The target is the flavin prenyltransferase UbiX: MVRRLIIGISGASGFQYGVKALELLRAQDVETHLVVSKGAEMARASETAYARDEVYALADFVHPIGNIGACIASGTFKTDGMLVAPCSMRTLASVAHGFGDNLLTRAADVVLKERRRLVLMVRETPLNLAHLDNMKRVTEMGGVVFPPVPAMYRKPQTADDIVAHSVAHALSLFGIDTPDSAEWQGMAD

The starting binder is an antibody Fv, with its heavy chain (HC) and light chain (LC) each numbered sequentially: VH: EVQLLQSGAELVRPGALVKLSCKASGFTFTRYEVHWVKQRPEQGLEWFGWITLRNGITIYDPKFQGKASITADTSSNTAYLQLSSLTSEDTAVYYCAGLRHKNYPENYWGQGTSVTVSS VL: DVLMTQTPLSLPVSLGDQASISCRSSQSLLSSFSLEFFEWYLQKPGQSPKLLIYKLSKLFSGVPDRFSGSGSGTDFTLKISRVEAEDLGVYYCFQELLPRVTFGGGTKLEIK

Modelled complex:
């Protein structure tokens, strides 16, 4: 049985969250389907040293943002859901209101209508009322709003540790366990 | 039986072009990354580049950018390495490897193809 | 770029000795995720490289348990508890984490 996961990268700060998801999934028996928004490509170029093809090589399939005929735009293409990392406030708003005007938002809309897991790693601070309302609405629709807040109890040594822990936790919501997704065993002593 | 079979030895002149092949049998080739590895005489292994067969994306070590072209034909389960503007520094054994380190690591190497550039 | 430096370049041994081979990366492989792509290969004379250890410490199929791998940060070690004649050859560390996939320079294990 082939497990499939859609990875969306949208135009918020933190392009490396999407890259980390692809890296962690590359060691898993999961078929990955990548879609990258135009805003995310600009963030990649300004925030990271990654070339586009270096990122795309990490995925099993790459779908252009404008290809609304891609398999991930159809509910008949079976998936275990979609992770959007990072999730911009524009993408959040589009999902909250059912605006599937590009492949990323269409794939998210399809995931929700098929009752599959949608996890949005929302990346914005501070938040205004519209942001909060959209997060509430997505939650009511069955989506998971997952701000990538550092888990300092894991005693991270680097920024990469923080990113890896957040992404590993998000992936665990799909039943995908990675080495960085260690369970909390309670307070010692 | 799962194997990677590489094309035969090449003896070529400087400035020539050569195209090496790597044919997979006994498994579905498109599940793998195909890597090419260079080994000069009495030297170590040098990673050259890879192609992701599902999407056709190639990644090269910058030292070999412009020297090499990595392609594949998924209908024949064959990957190719084309080397251009050959010099004596290109004299080496070239290995192909089918790698994918998912939950069940699979690791297959061809027998190597010797390329000799004779001036 | 990540550079992988192996020491020693040559390791002469007697059969039955313990052997230890080091690999050092120029950049820290700090997260456990990065270690998922760290491997050791053995190349015997006239043969293609063969995978010994993947994910830092896991033995590949058919590899005897006298081999072990460990490490963290920038320092990685392959150990052989009792060297046998079939273990002779050149050992390479390898990492395939983007942006740069690379081998170490190799360590030749040979009879003294």
């Amino acid at each position: 049985m082939v497990r499939r996961l859609i990875i969306g990268i949208s135009g918020a700060s933190g392009f490396q969250y999407g890259v980390k998801a692809l890296e962690l999934l590359r060691a898993q028996d999961v078929e990955t389907h990548l879609v990258v928004s135009k805003g995310a490509e600009m963030a990649r170029a300004s925030e990271t040293a990654y070339a586009r093809d270096e990122v795309y090589a990490l995925a099993d399939f790459v779908h252009p943002i404008g290809n609304i005929g891609a398999c991930i735009a159809s509910g008949t293409f079976k998936t275990d859901g979609m992770l959007v990392a990072p999730c911009s406030m524009r993408t959040l708003a589009s999902v909250a209101h059912g605006f599937g005007d590009n492949l990323l938002t269409r794939a998210a809309d399809v995931v929700l209508k098929e009752r599959r897991r949608l996890v949005l790693m929302v990346r914005e601070t501070p938040l205004n009322l519209a942001h909060l309302d959209n997060m509430k609405r997505v939650t009511e629709m069955g989506g998971v709003v997952f701000p990538p807040v550092p888990a300092m109890y894991r005693k991270p040594q680097t920024a990469d540790d923080i990113v890896a822990h957040s992404v590993a936790h998000a992936l665990s919501l799909f039943g995908i366990d990675t080495p960085d997704s260690a369970e909390w065993q309670g307070m010692a002593d | 039986e799962v194997q990677l079979l590489q094309s035969g030895a090449e003896l070529v002149r400087p400035g020539a072009l050569v195209k090496l092949s790597c044919k997979a049998s006994g498994f579905t080739f498109t599940r793998y990354e195909v890597h090419w590895v260079k080994q000069r005489p009495e030297q170590g292994l040098e990673w050259f580049g890879w192609i992701t067969l599902r999407n056709g994306i190639t990644i090269y070590d910058p030292k070999f950018q412009g020297k090499a072209s990595i392609t594949a034909d998924t209908s024949s389960n064959t990957a190719y390495l084309q080397l251009s503007s050959l010099t004596s520094e290109d004299t080496a054994v070239y290995y192909c490897a089918g790698l994918r380190h998912k939950n069940y690591p699979e690791n297959y190497w061809g027998q190597g193809t010797s390329v000799t550039v004779s001036s | 770029d990540v550079l992988m430096t192996q020491t020693p370049l040559s390791l002469p041994v007697s059969l039955g000795d313990q052997a230890s081979i080091s690999c050092r990366s120029s950049q820290s492989l700090l997260s456990s995720f990065s270690l998922e792509f760290f491997e050791w290969y053995l190349q015997k004379p006239g043969q293609s490289p063969k995978l010994l250890i993947y994910k830092l410490s896991k033995l590949f199929s058919g590899v005897p348990d006298r081999f072990s791998g460990s490490g963290s940060g920038t320092d990685f070690t392959l150990k052989i508890s009792r060297v046998e004649a079939e273990d002779l050859g050149v050992y390479y560390c390898f990492q395939e984490l983007l942006p740069r996939v690379t081998f170490g320079g190799g360590t030749k294990l040979e009879i003294k």

Nothing here rests on measurement, as every structure and every effect on binding is a prediction.

The first design makes the mutation HC K102L in CDR-H3, and it is predicted to be deleterious relative to the starting binder. The lysine lies against Q28 and D29 in a target loop, hydrogen bonds to the backbone of Q28 and V30, and forms a salt bridge with target D60. With leucine, the antibody cannot be placed reliably on the target. Leucine offers hydrocarbon but no charged tip, so the loss of those polar bonds is the likely cause.

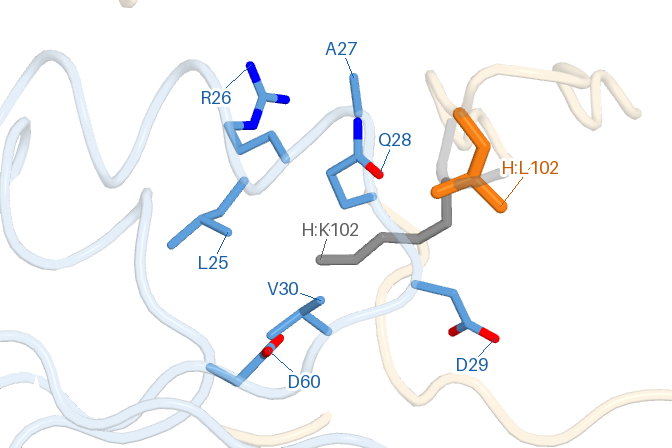
HC K102L beside target Q28, D29, V30 and D60, with the old side chain in gray, the new one in orange and the target's residues in blue. Each close-up shows one of several predicted models, with close polar atoms joined by dashes; the text follows the consensus of the predictions, so the two can differ.

HC W50D, in CDR-H2, comes out behind in the prediction. The tryptophan rests on A57 in a target helix, while the aspartate version yields no trustworthy model of the complex. A broad ring suits the small, nonpolar surface of an alanine, and a short, charged side chain probably covers it poorly and is costly to remove from water.

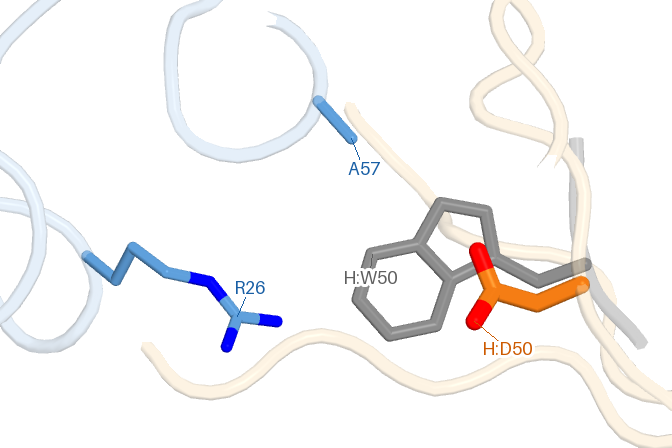
HC W50D with target R26 and A57.

Back in CDR-H3, HC H101A is predicted to be neutral. The histidine only grazes target R26 and A27, and the alanine does the same. The ring appears to add little, even though it sits right next to the sensitive HC K102. The starting binder remains the running best.

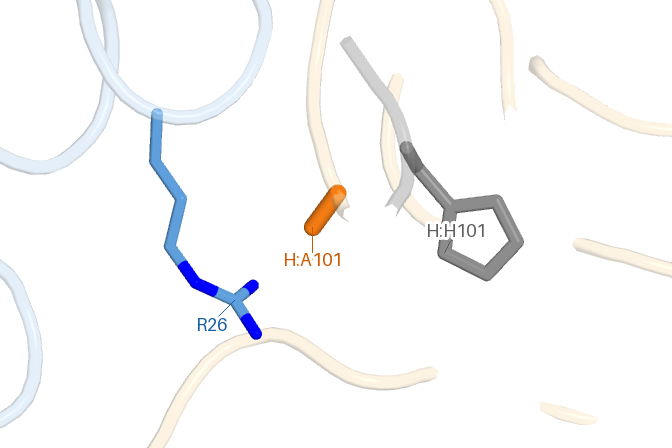
HC H101A near target R26.

LC F37T, in CDR-L1, comes out level in the prediction. The phenylalanine leans on target R26, whereas threonine makes no lasting contact, and HC K102 also stops packing against target D29. The contacts do not explain why these losses are tolerated, but an aromatic ring is evidently not required in this design.

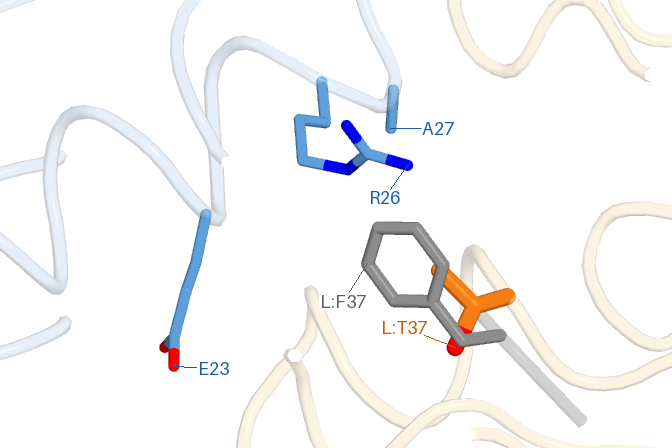
LC F37T alongside target E23, R26 and A27.

The CDR-H2 mutation HC I59F is predicted to be strongly deleterious. Isoleucine fits against D53, E54 and A57 on a target helix, and with phenylalanine no dependable binding arrangement emerges. Both side chains are hydrophobic, so the trouble is presumably shape: a longer, rigid ring may not fit where the compact, branched isoleucine does.

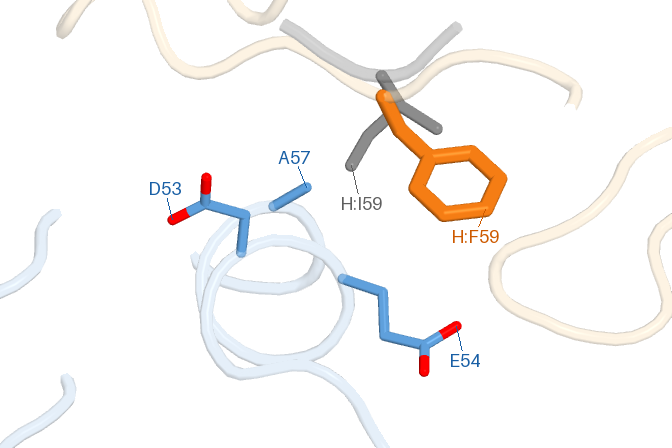
HC I59F with target D53, E54 and A57.

LC K55E reverses a charge in CDR-L2 and comes out behind in the prediction. The lysine only brushes target A27, and the glutamate has no consistent partner. A salt bridge appears elsewhere, between LC R100 and target E54, without rescuing the design. Direct contacts say little about this result, though an extra negative charge may be unwelcome near a target surface rich in acidic residues.

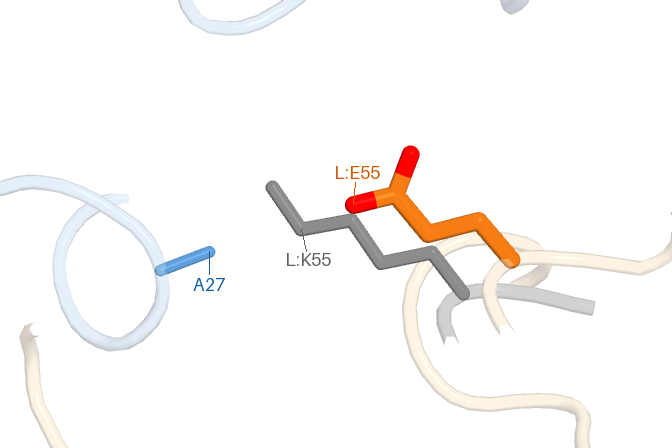
LC K55E near target A27.

In CDR-L3, LC P99T is predicted to be beneficial. Proline scarcely reaches target E54, but threonine settles against both E54 and L58 on the helix, while the neighboring LC L98 gives up its own contact with L58. A small, branched side chain seems to fit this spot well, and removing the proline ring may also let the loop adjust. This design becomes the running best, and LC P99T is carried forward.

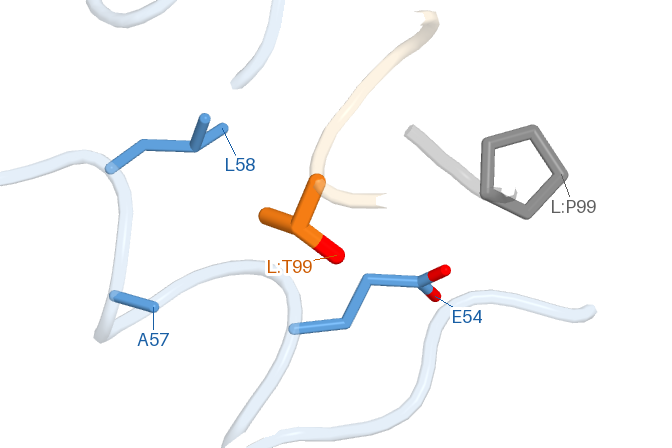
LC P99T with target E54, A57 and L58, the old binder overlaid on the new pose.

LC S31K, in CDR-L1, is predicted to be neutral against the new running best. Serine has only a glancing contact with target D161. A lysine could in principle pair with that aspartate, but it forms no stable interaction in the model. Placing opposite charges near each other does not guarantee a salt bridge, and the mutation is not kept.

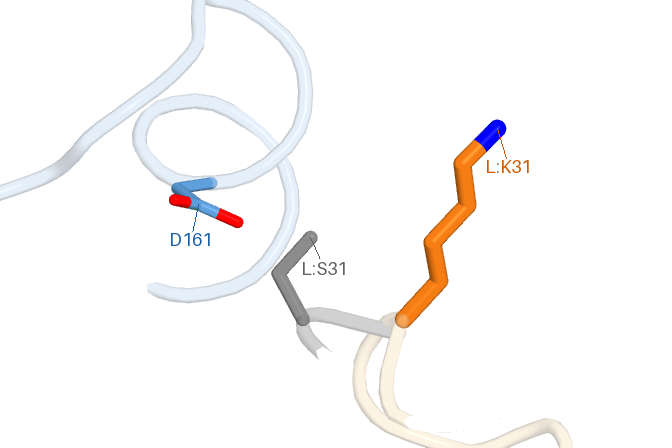
LC S31K near target D161.

HC R54A, in CDR-H2, comes out even in the prediction. In the running best, the arginine lies against target D60 and F61, with both a salt bridge to D60 and a hydrogen bond to its backbone. Alanine retains only the F61 contact, while HC N55 gains a hydrogen bond to the backbone of target A59. That bond may offset the loss, or the arginine's polar contacts may be worth less than they appear.

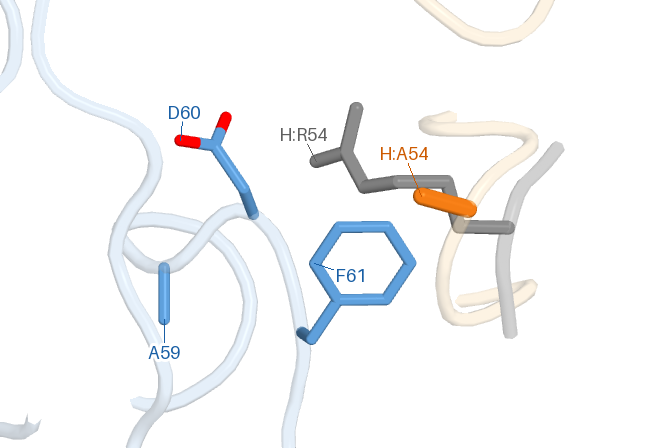
HC R54A beside target A59, D60 and F61.

At the same position, HC R54L is predicted to be neutral. Leucine preserves the packing against target D60 and F61 but makes neither the salt bridge nor the hydrogen bond, and this time no new bond appears elsewhere. Together, the two variants suggest that the charge is dispensable, perhaps because HC K102 can also pair with D60. The running best keeps its arginine.

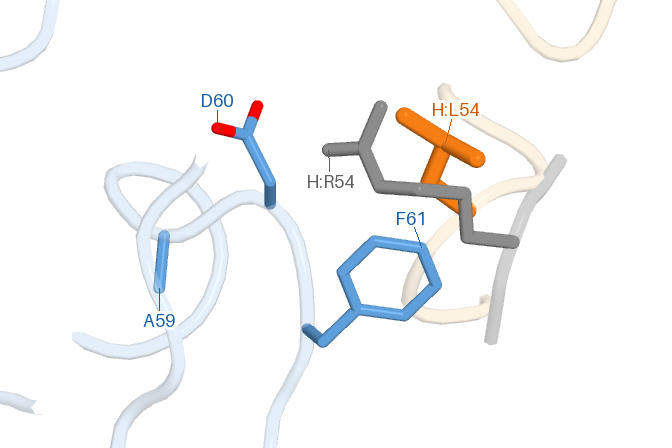
HC R54L with target A59, D60 and F61.

LC T99D comes out far behind in the prediction. Where threonine sits against target E54 and L58, aspartate leaves the complex without a reliable structure. The two side chains are similar in size, which points to charge as the problem. A carboxylate here would probably repel E54 and make a poor neighbor for the nonpolar L58.

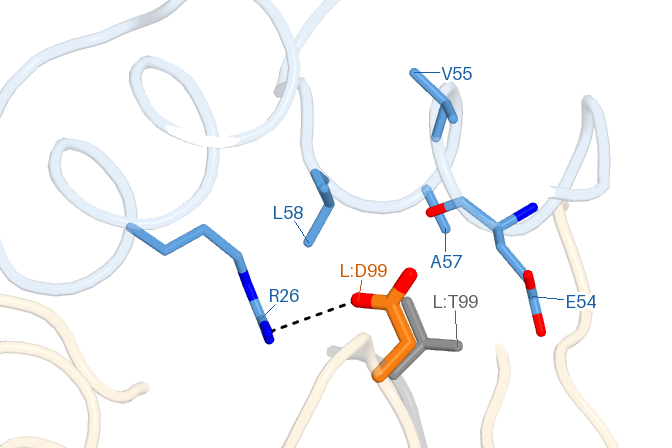
LC T99D among target R26, E54, A57 and L58.

Returning to CDR-L1, LC F37S is predicted to be deleterious. In the running best, the phenylalanine touches target R26 and A27. Serine holds on to neither, and LC F33 loses its contact with target L24. The threonine tolerated earlier also lacks target contacts, so its extra methyl group may help support the loop. That comparison is uncertain, because the threonine design does not contain LC P99T.

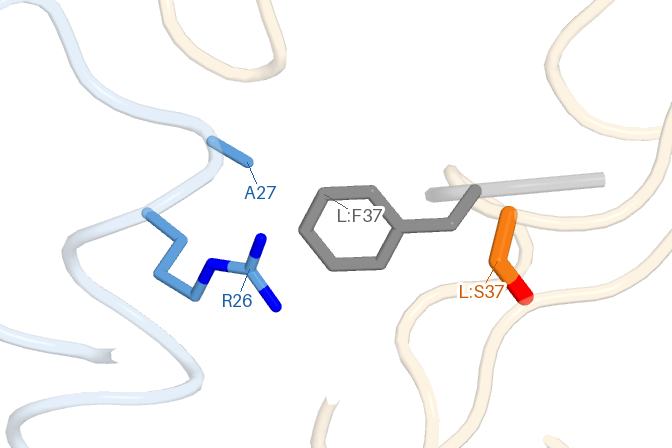
LC F37S next to target R26 and A27.

LC E96A, in CDR-L3, comes out behind in the prediction. The glutamate forms a salt bridge with target R26, and alanine has no persistent contact at all. Elsewhere, HC K102 gains a hydrogen bond to the backbone of target L25 and LC S32 meets target D180, but these do not make up the difference. Unlike the charge pair made by HC R54, this one appears to matter.

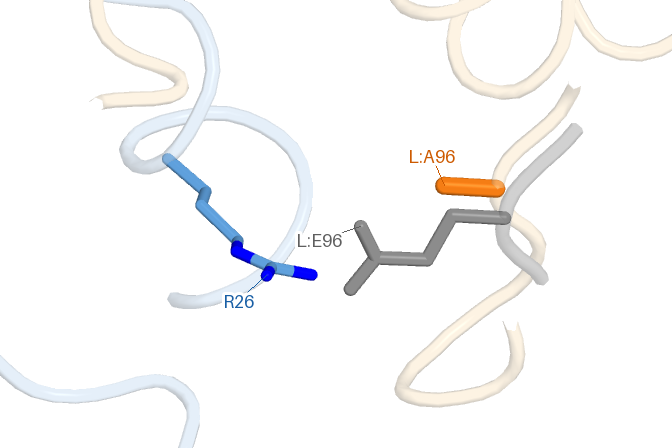
LC E96A with target R26.

LC F37Y adds a hydroxyl to the CDR-L1 ring and is predicted to be neutral. The phenylalanine's packing against target R26 and A27 gives way to a hydrogen bond from tyrosine to the A27 backbone. This looks like an even trade of one kind of contact for another, and phenylalanine stays in the running best.

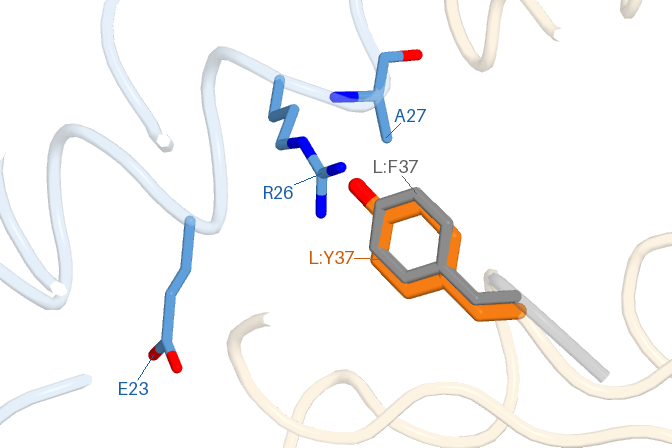
LC F37Y beside target E23, R26 and A27.

LC T99Y is predicted to be strongly deleterious. Threonine's fit against target E54 and L58 is replaced by a complex too uncertain to interpret. Tyrosine also carries a hydroxyl, but at the end of a large ring that probably has no room against the helix. Taken with the proline and aspartate results, this suggests a position that prefers a small, uncharged residue without proline's constraints.

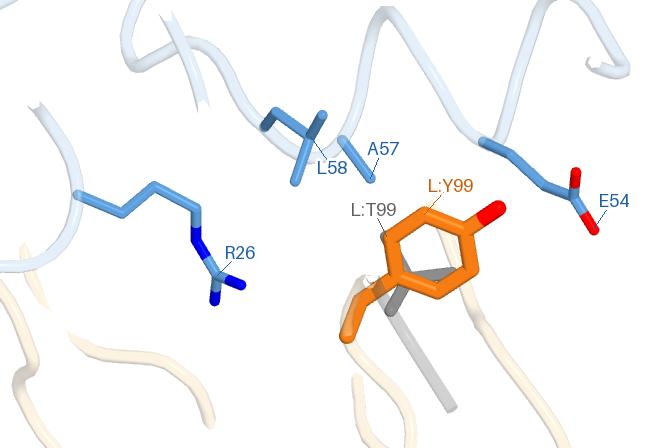
LC T99Y among target R26, E54, A57 and L58.

HC T52N, in CDR-H2, comes out far ahead in the prediction. Threonine only skims target A57, whereas asparagine hydrogen bonds to the backbone of A57 and A59, where the helix runs into a loop. Nearby, HC N55 gains hydrogen bonds to the backbone of target Y56 and A59, although LC F33 loses its contact with target L24.

The end of a helix often leaves backbone carbonyls without partners, and asparagine's amide reaches farther than threonine's hydroxyl. The gain plausibly comes from the two asparagines satisfying this stretch of backbone together. HC T52N joins LC P99T in the running best.

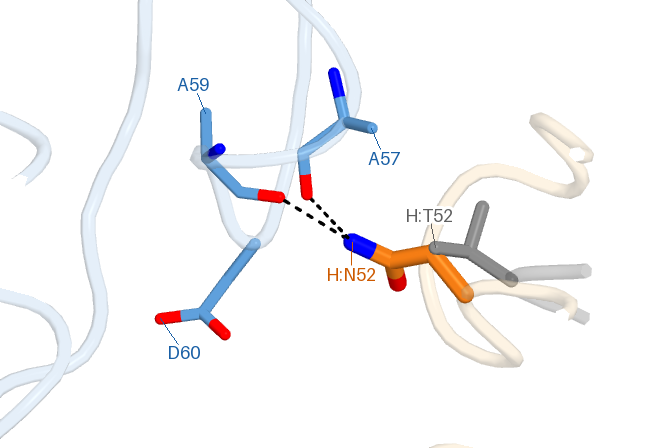
HC T52N with target A57, A59 and D60.

LC L98I, in CDR-L3, comes out far behind in the prediction. Leucine nestles among target E23, Y50 and E54, and its backbone hydrogen bonds to target R26. Isoleucine keeps that bond and the Y50 contact but loses E23 and E54, and the return of the contact between LC F33 and target L24 does not compensate. The two residues are isomers, so moving the branch closer to the backbone is likely enough to spoil the fit.

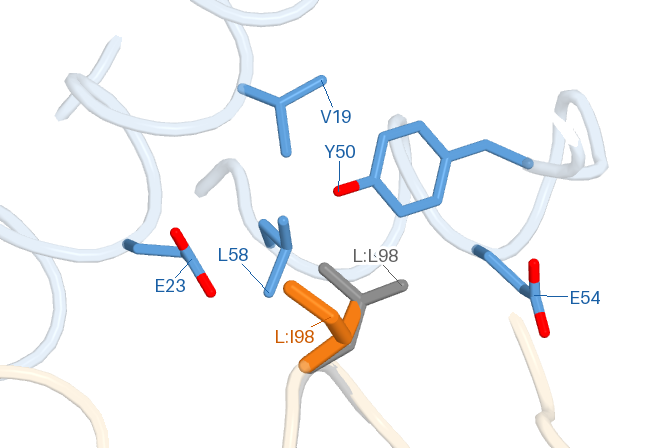
LC L98I among target E23, Y50 and E54.

The best design overall combines LC P99T with HC T52N, and it comes out far ahead of the starting binder in the prediction, with a confidently modelled interface: VH: EVQLLQSGAELVRPGALVKLSCKASGFTFTRYEVHWVKQRPEQGLEWFGWINLRNGITIYDPKFQGKASITADTSSNTAYLQLSSLTSEDTAVYYCAGLRHKNYPENYWGQGTSVTVSS VL: DVLMTQTPLSLPVSLGDQASISCRSSQSLLSSFSLEFFEWYLQKPGQSPKLLIYKLSKLFSGVPDRFSGSGSGTDFTLKISRVEAEDLGVYYCFQELLTRVTFGGGTKLEIK

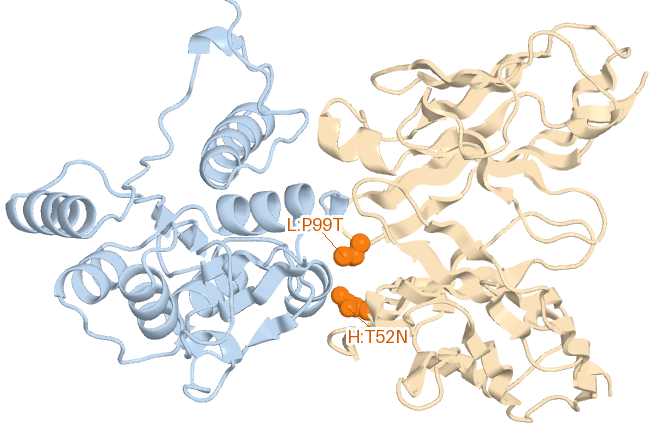
The whole final complex, with the target in pale blue, the binder in pale orange and the side chains from HC T52N and LC P99T as orange spheres.

The predictions favor a binder that fits closely along the target helix around D53 to L58 and hydrogen bonds to the backbone at its end. That means asparagine at HC 52, accompanied by HC N55, with the broad ring of HC W50 over target A57 and a compact isoleucine at HC 59. On the light chain, it means leucine at position 98, reaching target E23, Y50 and E54, and a small, uncharged threonine at position 99 against target E54 and L58.

Charge is favored at particular places. Target R26 pairs with LC E96 and HC E33, of which only the former is probed here, and the lysine at HC 102 links target D60 to the loop from Q28 to V30. There is more freedom at HC 54, HC 101 and LC 31, where the substitutions tried make no clear difference, while LC 37 accepts tyrosine or, in the starting binder, threonine.

The predictions disfavor aromatic bulk at HC 59 or LC 99, isoleucine at LC 98, serine at LC 37, and removal of the charges on HC K102 or LC E96. They also disfavor new acidic residues at HC 50, LC 55 and LC 99. On this largely acidic patch of UbiX, both predicted gains come from modest, uncharged polar side chains that turn a marginal contact into a close one.